Designing a minibinder for a cyanobacterial pentapeptide repeat protein

The target, a pentapeptide repeat-containing protein from Cyanophyceae (possibly one domain of it): MANEEQLAKLRAGIDGWNQWRESAADEPIDLSRANLSNAVLTGANLSGADLSRVNFIGATLSSTNLSGANLSGADLSGADVNKADLTGATLTGANLLGADLAETTLSKAILSGVNLNRSDLSNVNLSECDLSKASLIGVEMSRADLSGANLSGANLKRAELQRTKLAKANLSEANLEDARLLSAVLNEANLAGTNLKGARLNRADLSQANFANANLQEANLLGSNLAAASLTSAQLNKVNFSGADLTGTNFQDADLEGAVLEGATLQDTVMPDGTVRSDA

The starting design, a minibinder of 91 residues: MEVHVFRGKHLKVLAREGGNTLFFEVKDGRLYVVVEQPNSEHLFLFSIPFPLTEEEQDELIEKIKVIAKIFFEKADSMTEEDKEELFSKLA

Modelled complex:
Amino acid sequence: MANEEQLAKLRAGIDGWNQWRESAADEPIDLSRANLSNAVLTGANLSGADLSRVNFIGATLSSTNLSGANLSGADLSGADVNKADLTGATLTGANLLGADLAETTLSKAILSGVNLNRSDLSNVNLSECDLSKASLIGVEMSRADLSGANLSGANLKRAELQRTKLAKANLSEANLEDARLLSAVLNEANLAGTNLKGARLNRADLSQANFANANLQEANLLGSNLAAASLTSAQLNKVNFSGADLTGTNFQDADLEGAVLEGATLQDTVMPDGTVRSDA
Amino acid sequence: MEVHVFRGKHLKVLAREGGNTLFFEVKDGRLYVVVEQPNSEHLFLFSIPFPLTEEEQDELIEKIKVIAKIFFEKADSMTEEDKEELFSKLA
């Protein structure tokens, strides 16, 4: 439950709040469950605060210091969070539906189970973050850095992931149905069991990625780099591989019915029956 | 019905009732609608072309409130096709 004296200080003005925080640096901040909907908190020092289950619907949190804050279960739907510092913050189960997170710092943040549907995370660094089981439907993540991130079980249906860095990310069992991954970098990513039906992976770097048992039915991989990727037992019906680099690609037990291979590079390529194909 | 209107960079409207959430956003000449329901295994995402001028925002917001009220009254019985038909009325 929120400390009413602290809440009153915060509501009285940000400059006074920040001055008080400097003079009382070791004071525990408890704003849990407070109703701060539509609050204008630009530049506030909320570092380390207990903001669990706070109502921040539509709040202005731009340039706010939220480093190390506990935002577990908080509602930030529609909030403006741009340029905020969320370094090391806990956002487990938080709701960020439609939030603006442009230029936000999220290093070491805990984001498991977060609702980020339709949020704007373009250009944001999320490398090595835990986004397991997050809801990211329709998210704007163009040019974001998710290198090494854990996205296992995440729902990325219809996500905008153009030019996103996903090298070595764990996307096992994720849903990427109809996602747009044009020119994304997924080299060495784990895509085992991933649903990529209808996904657009044109010109993506998928070298050395693991697609074991993935569903890529009707996906577009025009001009992609699949060198040394494993697609063992994948569903590849009607996939467009036109112009793709399939050097050393492993299709053992995959289903290629209806796939288009015109212009693809087949060198040392393991075909579904296990035979090795090299086109002249 | 709880309604929040955000008029920043892009018009956004959030409507909630009975555990159901509607989120509306006008961005880049399109209206996006997200429907989150507590007992659904899937999210409904809908969009249509929607050029919007600043002068038209108040009219759209009032249409959204009417459409949201209709949705919340019938939410448990609406198919995906019913939702598409309903939200297309915003255009």
């Amino acid at each position: 439950m929120a400390n009413e004296e602290q809440l009153a200080k915060l509501r009285a003005g940000i400059d006074g709040w920040n001055q008080w925080r400097e003079s009382a640096a070791d004071e525990p901040i408890d704003l849990s469950r407070a109703n701060l909907s539509n609050a204008v908190l630009t530049g506030a020092n909320l570092s380390g605060a207990d903001l669990s289950r706070v109502n921040f619907i539509g709040a202005t949190l731009s340039s706010t210091n939220l480093s190390g804050a506990n935002l577990s279960g908080a509602d930030l739907s529609g909030a403006d969070v741009n340029k905020a510092d969320l370094t090391g913050a806990t956002l487990t189960g938080a709701n960020l539906l439609g939030a603006d997170l442009a230029e936000t710092t999220l290093s070491k943040a805990i984001l498991s189970g977060v609702n980020l549907n339709r949020s704007d995370l373009s250009n944001v660094n999320l490398s090595e973050c835990d986004l397991s089981k997050a809801s990211l439907i329709g998210v704007e993540m163009s040019r974001a850095d998710l290198s090494g991130a854990n996205l296992s079980g995440a729902n990325l249906k219809r996500a905008e992931l153009q030019r996103t860095k996903l090298a070595k990310a764990n996307l096992s069992e994720a849903n990427l149905e109809d996602a747009r991954l044009l020119s994304a970098v997924l080299n060495e990513a784990n895509l085992a069991g991933t649903n990529l039906k209808g996904a657009r992976l044109n010109r993506a770097d998928l070298s050395q990625a693991n697609f074991a048992n993935a569903n890529l039915q009707e996906a577009n991989l025009l001009g992609s780099n699949l060198a040394a990727a494993s697609l063992t037992s994948a569903q590849l019906n009607k996939v467009n591989f036109s112009g793709a680099d399939l050097t050393g690609t492993n299709f053992q037990d995959a289903d290629l019915e209806g796939a288009v291979l015109e212009g693809a590079t087949l060198q040392d390529t393991v075909m579904p029956d296990g035979t090795v194909r090299s086109d002249a | 019905m709880e309604v929040h209107v955000f008029r920043g960079k892009h018009l956004k409207v959030l409507a909630r009732e009975g555990g159901n959430t509607l989120f509306f956003e006008v961005k880049d000449g399109r209206l996006y609608v997200v429907v989150e329901q507590p007992n659904s295994e899937h999210l409904f995402l809908f969009s249509i072309p929607f050029p919007l001028t600043e002068e038209e925002q108040d009219e759209l917001i009032e249409k959204i409130k009417v459409i949201a009220k209709i949705f919340f009254e019938k939410a448990d019985s609406m198919t995906e096709e019913d939702k598409e038909e309903l939200f297309s009325k915003l255009a």

The site is a series of neighbouring loops on the target, including Ile57, Asp75, Ser77, Leu97, Gly98, Arg118, Ile137 and Arg158. The binder meets it mainly with side chains from five strands. All structures and binding outcomes here come from computation, and none is measured.

1. Does changing binder leucine 14 to arginine strengthen, weaken or preserve binding? It weakens it, by this estimate. Leu14, on the second strand, only grazes the target's Ile57, Ser77 and Leu97. Arg14 forms a salt bridge with the target's Asp75 and a hydrogen bond to Ser77, but the binder's Arg16 loses those same interactions. The new arginine seems to displace its neighbour without adding anything. Leu14 stays.

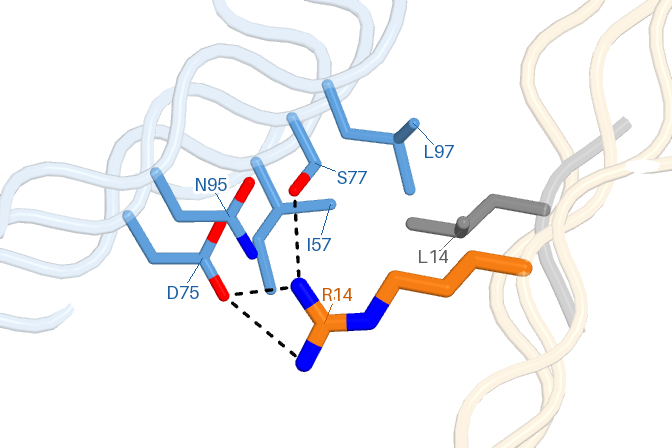
Leucine 14 to arginine near the target's Asp75, Ser77 and Leu97, with the old side chain gray, the new one orange and target residues blue. These views use one predicted model apiece and draw its polar contacts as dashes; some don't hold up in repeat predictions, and the text doesn't count them.

2. Is binder lysine 12 to glutamate a gain-of-affinity swap? No, predicted affinity falls sharply. Lys12, also on the second strand, hydrogen bonds to the backbone of the target's Gly98. With glutamate, the binder has no reliable placement on the target. Glutamate cannot donate that bond, and its charge may be repelled by the target's nearby Asp100. Lys12 is kept.

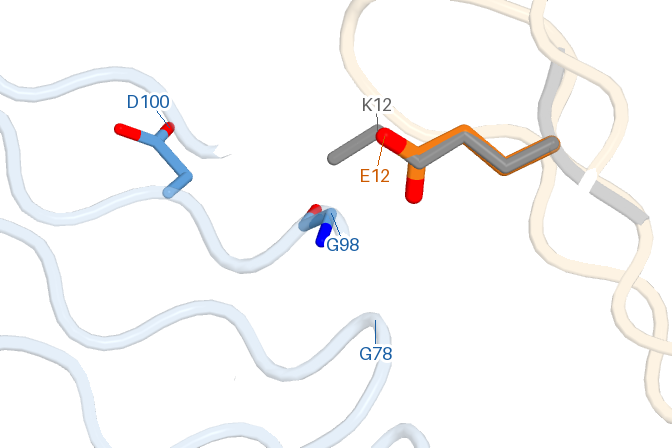
Lysine 12 to glutamate, overlaid on the earlier design's pose, with the target's Gly78, Gly98 and Asp100.

3. Is the design with glutamate 25 changed to arginine a poorer binder than the best design so far? Yes, a much poorer one in the prediction. Glu25, on the third strand, forms a salt bridge with the target's Arg118. The swap would replace that attraction with repulsion between positive charges, which probably explains why no convincing complex emerges. Glu25 remains.

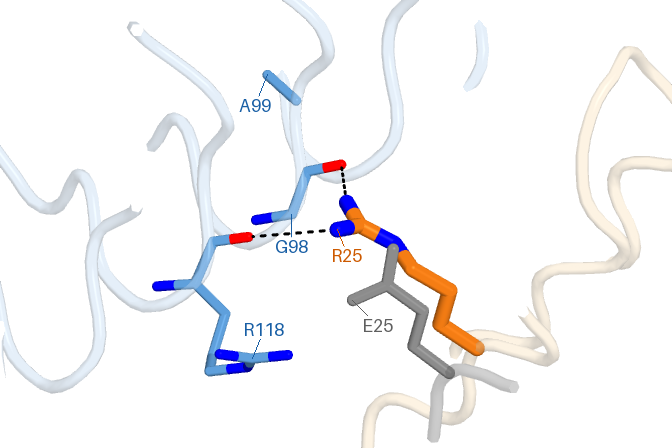
Glutamate 25 to arginine, with the target's Gly98, Ala99 and Arg118.

4. What is the best estimate for binder leucine 14 to lysine: stronger, weaker or unchanged binding? Far weaker, by this estimate. The light contacts of leucine give way to an arrangement too uncertain to interpret. As with arginine, a positive charge here may interfere with the binder's Arg16. The swap is dropped.

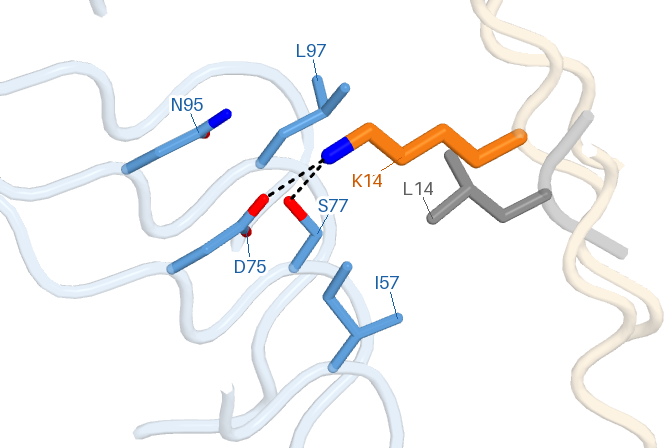
Leucine 14 to lysine, with the target's Ile57, Asp75, Ser77 and Leu97.

5. Does binder valine 34 to isoleucine raise affinity? No, computed affinity is about the same. Val34, on the fourth strand, rests against the target's Arg118, and Ile34 does likewise while also reaching Asn117. There appears to be room for an extra methyl group but little reward for it, so valine stays.

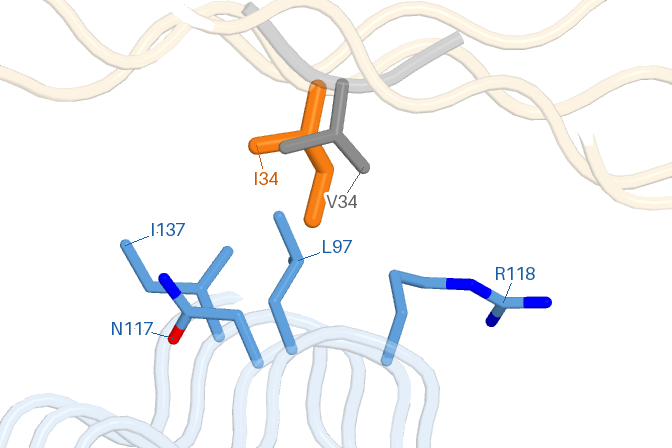
Valine 34 to isoleucine, with the target's Leu97, Asn117, Arg118 and Ile137.

6. Does changing proline 51 to lysine make a poorer binder than the best design so far? No, it is predicted to be a better binder. Neither residue makes lasting contact with the target from this loop. Elsewhere, the binder's Lys27 gains a salt bridge with the target's Asp120, while the binder's Asp28 comes near the like-charged Glu140 of the target. Replacing a rigid proline may let the binder settle differently, though the contacts do not show how. Lys51 is carried forward.

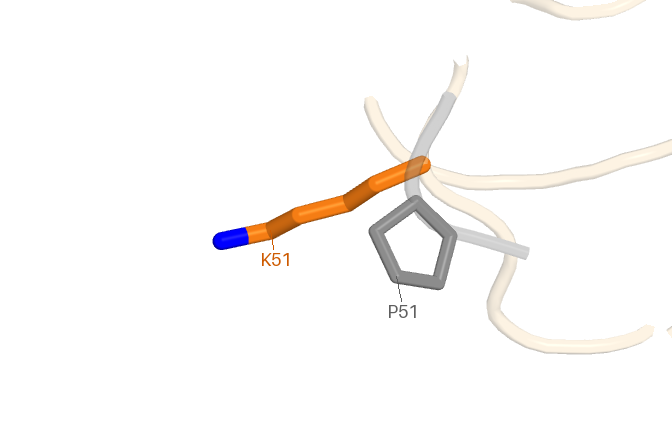
Proline 51 to lysine, with no target residue close enough to be drawn.

7. Would binder leucine 45 to methionine strengthen, weaken or preserve binding? Weaken it, according to the prediction. Leu45, on the fifth strand, lies against the target's Arg118, Ile137 and Arg158, and its backbone hydrogen bonds to Arg158. Met45 keeps that bond and most of the packing but trades Arg118 for Gly138. The salt bridge from the binder's Lys27 to the target's Asp120 also disappears. These losses around the swap may matter more than methionine itself. Leu45 is retained.

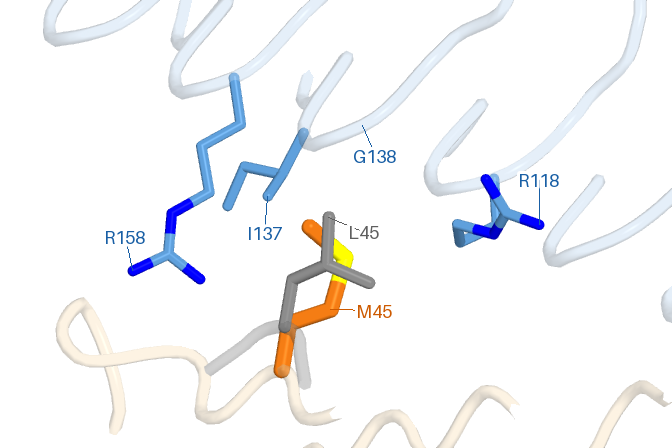
Leucine 45 to methionine, with the target's Arg118, Ile137, Gly138 and Arg158.

8. With Lys51 in place, is binder leucine 14 to lysine a gain-of-affinity swap? No, it greatly reduces predicted affinity. Where leucine only brushes the surface, Lys14 makes a salt bridge with the target's Asp75 and a hydrogen bond to Ser77, and the binder's Arg16 loses its own bond to Ser77. This again suggests competition for partners that are already served, although that alone hardly explains so large a drop. Leucine stays.

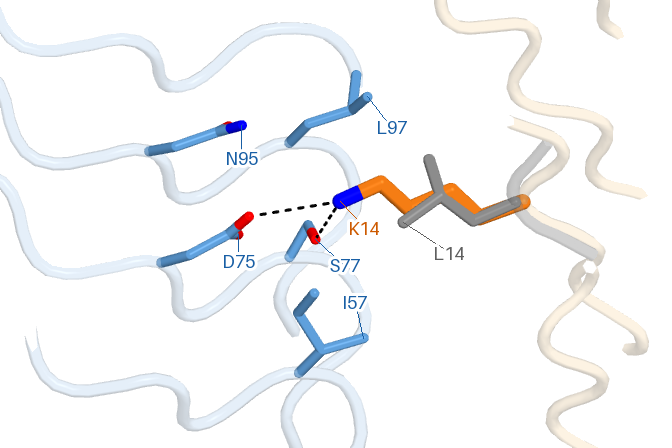
Leucine 14 to lysine in the Lys51 design, with the target's Asp75, Ser77 and Leu97.

9. Is the phenylalanine 23 to isoleucine design a poorer binder than the best design so far? Yes, it is expected to be far poorer. Phe23, on the third strand, covers the target's Leu97, Gly98 and Arg118, whereas the isoleucine design finds no dependable binding position. Glycine leaves the backbone exposed, and a flat ring can probably cover it in a way that a shorter, branched side chain cannot. Phe23 is kept.

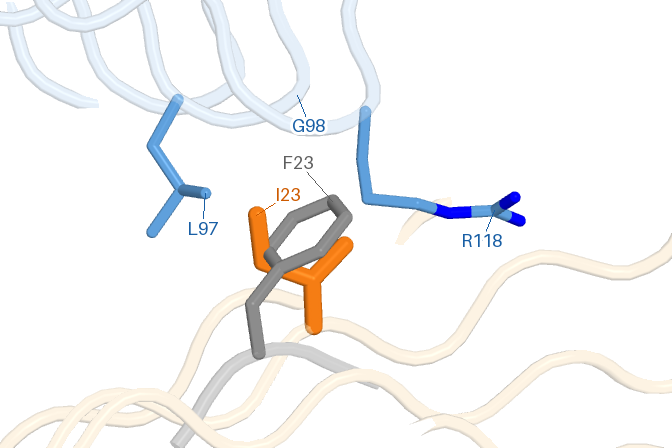
Phenylalanine 23 to isoleucine, with the target's Leu97, Gly98 and Arg118.

10. Does binder leucine 43 to alanine strengthen, weaken or preserve binding? It strengthens it, by this estimate. Leu43 sits in a loop and presses on the target's Ile137, while Ala43 only skims Ile137 and Asn117. Next door, the binder's His42 gains a hydrogen bond to the target's Asn155. The smaller side chain may let the loop approach more closely, which would repay the lost packing. Ala43 joins Lys51 in the best design so far.

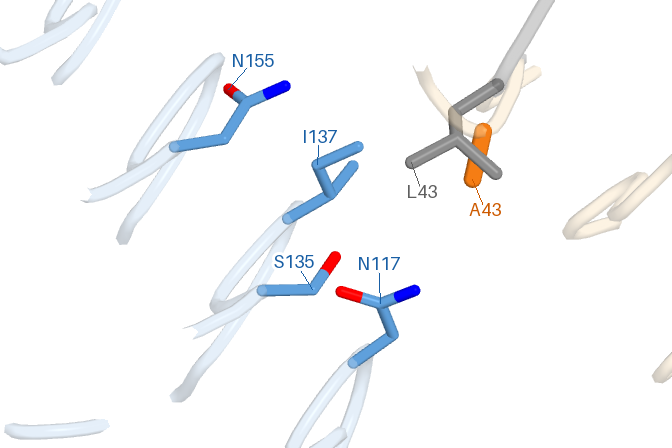
Leucine 43 to alanine, with the target's Asn117, Ile137 and Asn155.

11. Is binder alanine 43 to tyrosine a gain-of-affinity swap? No, modelled affinity drops steeply. Tyr43 restores packing against the target's Ile137, but the binder loses the hydrogen bonds from His42 to the target's Asn155 and from Ser47 to the target's Arg158. Leucine, alanine and tyrosine together suggest that bulk here holds neighbouring residues away from their partners. Ala43 stays.

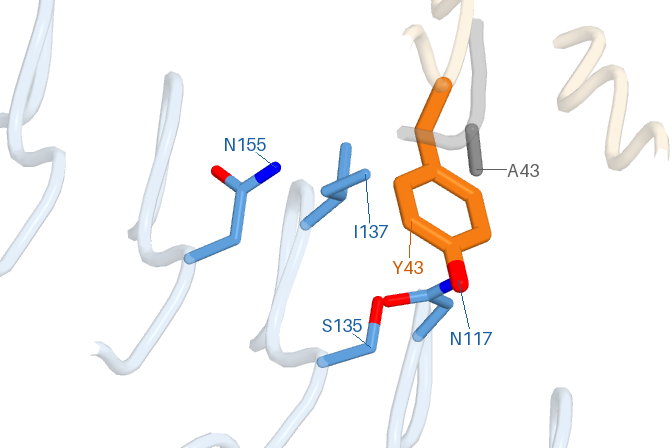
Alanine 43 to tyrosine, with the target's Asn117, Ile137 and Asn155.

12. With Ala43 present, does leucine 45 to methionine give a poorer binder than the best design so far? No, a roughly equivalent one in the prediction. This time Met45 keeps all of leucine's contacts, including the target's Arg118, and adds Gly138, while the binder's Ser47 loses its hydrogen bond to the target's Arg158. The cost of methionine thus seems to depend on its surroundings, and it helps in neither setting. Leu45 remains.

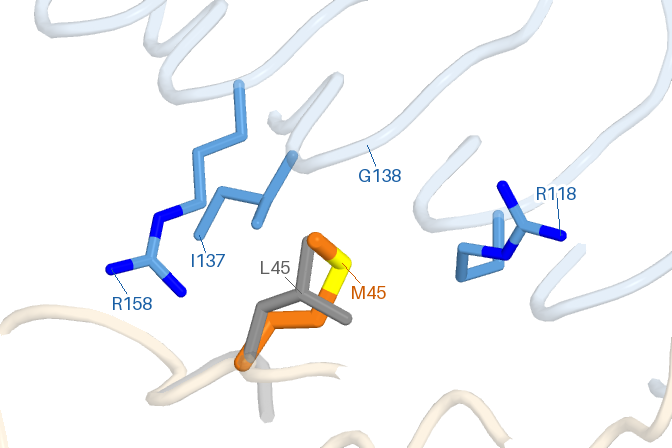
Leucine 45 to methionine in the Ala43 design, with the target's Arg118, Ile137, Gly138 and Arg158.

13. What is the estimate for binder threonine 53 to proline: stronger, weaker or unchanged binding? Essentially unchanged, by this estimate. This loop position has no persistent contact with the target before or after the swap, and it apparently tolerates the stiffer backbone. Thr53 is kept.

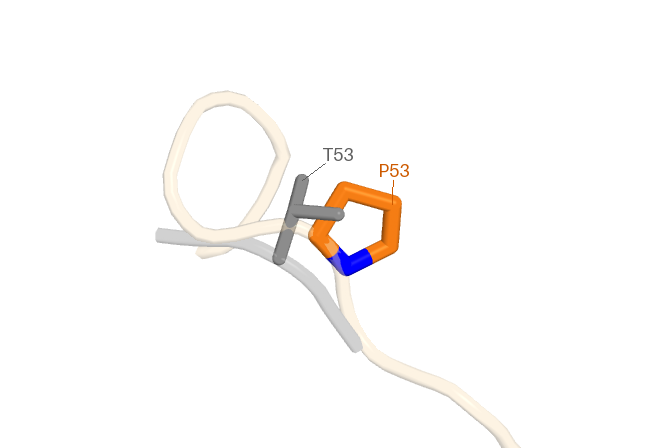
Threonine 53 to proline, with no target residue near enough to be shown.

14. Does binder isoleucine 67 to valine improve affinity? No, predicted affinity holds about level. The position lies in the first helix, where neither residue engages the target, so removing a methyl group probably leaves the binding face undisturbed. Ile67 stays.

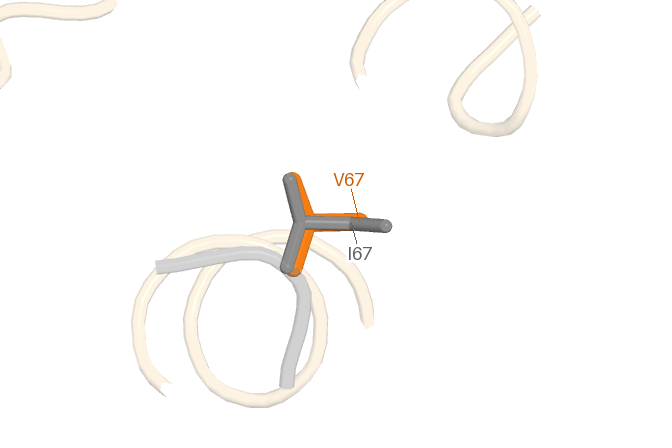
Isoleucine 67 to valine, with no target residue within drawing range.

15. Is the phenylalanine 23 to tyrosine design a poorer binder than the best design so far? No, it is computed to be about equivalent. Tyr23 covers the target's Leu97, Gly98 and Arg118 just as phenylalanine does, and its hydroxyl gains no hydrogen bond to the target. Set beside the isoleucine result, this points to the aromatic ring as the feature that matters. Phe23 is retained.

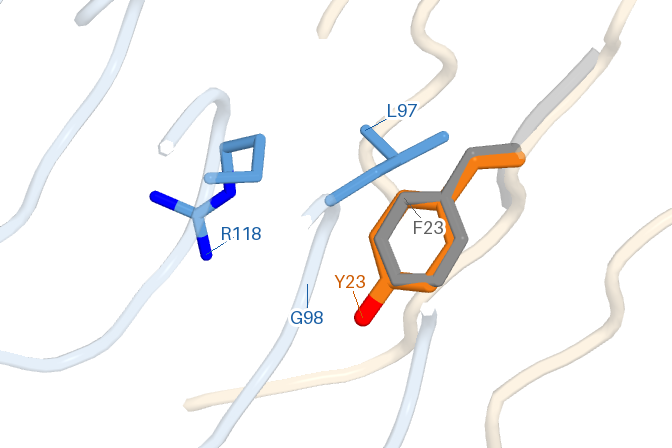
Phenylalanine 23 to tyrosine, with the target's Leu97, Gly98 and Arg118.

The best design overall is design 10, which carries proline 51 to lysine and leucine 43 to alanine. It is predicted to bind far better than the starting design, and its interface is modelled with confidence.

Its sequence: MEVHVFRGKHLKVLAREGGNTLFFEVKDGRLYVVVEQPNSEHAFLFSIPFKLTEEEQDELIEKIKVIAKIFFEKADSMTEEDKEELFSKLA

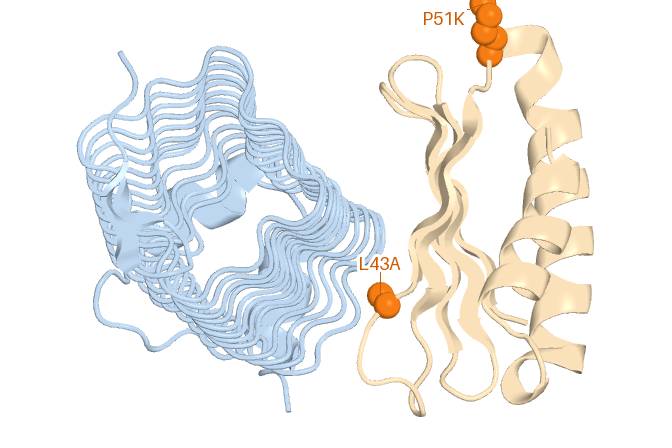
The whole final complex, with the target pale blue, the binder pale orange and the side chains that differ from the start as orange spheres.

What does this target want from a binder? The predictions favor an aromatic ring at binder position 23 over the target's Leu97 and Gly98, a positive hydrogen bond donor at 12 for the Gly98 backbone, and an acidic residue at 25 facing Arg118. They favor leaving the target's Asp75 and Ser77 to the binder's Arg16, with uncharged leucine at 14. Valine or isoleucine suits position 34, and leucine is the safer choice at 45. A small residue at 43 and lysine in place of proline at 51 both seem to help indirectly, accompanied by new polar contacts from the binder's His42 and Lys27 respectively.

The modelled interface also uses the binder's His4 and Phe6 against the target's Ile57, Tyr32 against Arg118, Glu36 bonding to Asn115 and Asn117, and Ser47 bonding to Arg158, though none of these is tested by a swap. The predictions argue against reversing the charge at binder position 12 or 25, adding a positive charge at 14, removing the ring at 23, or placing a bulky side chain at 43.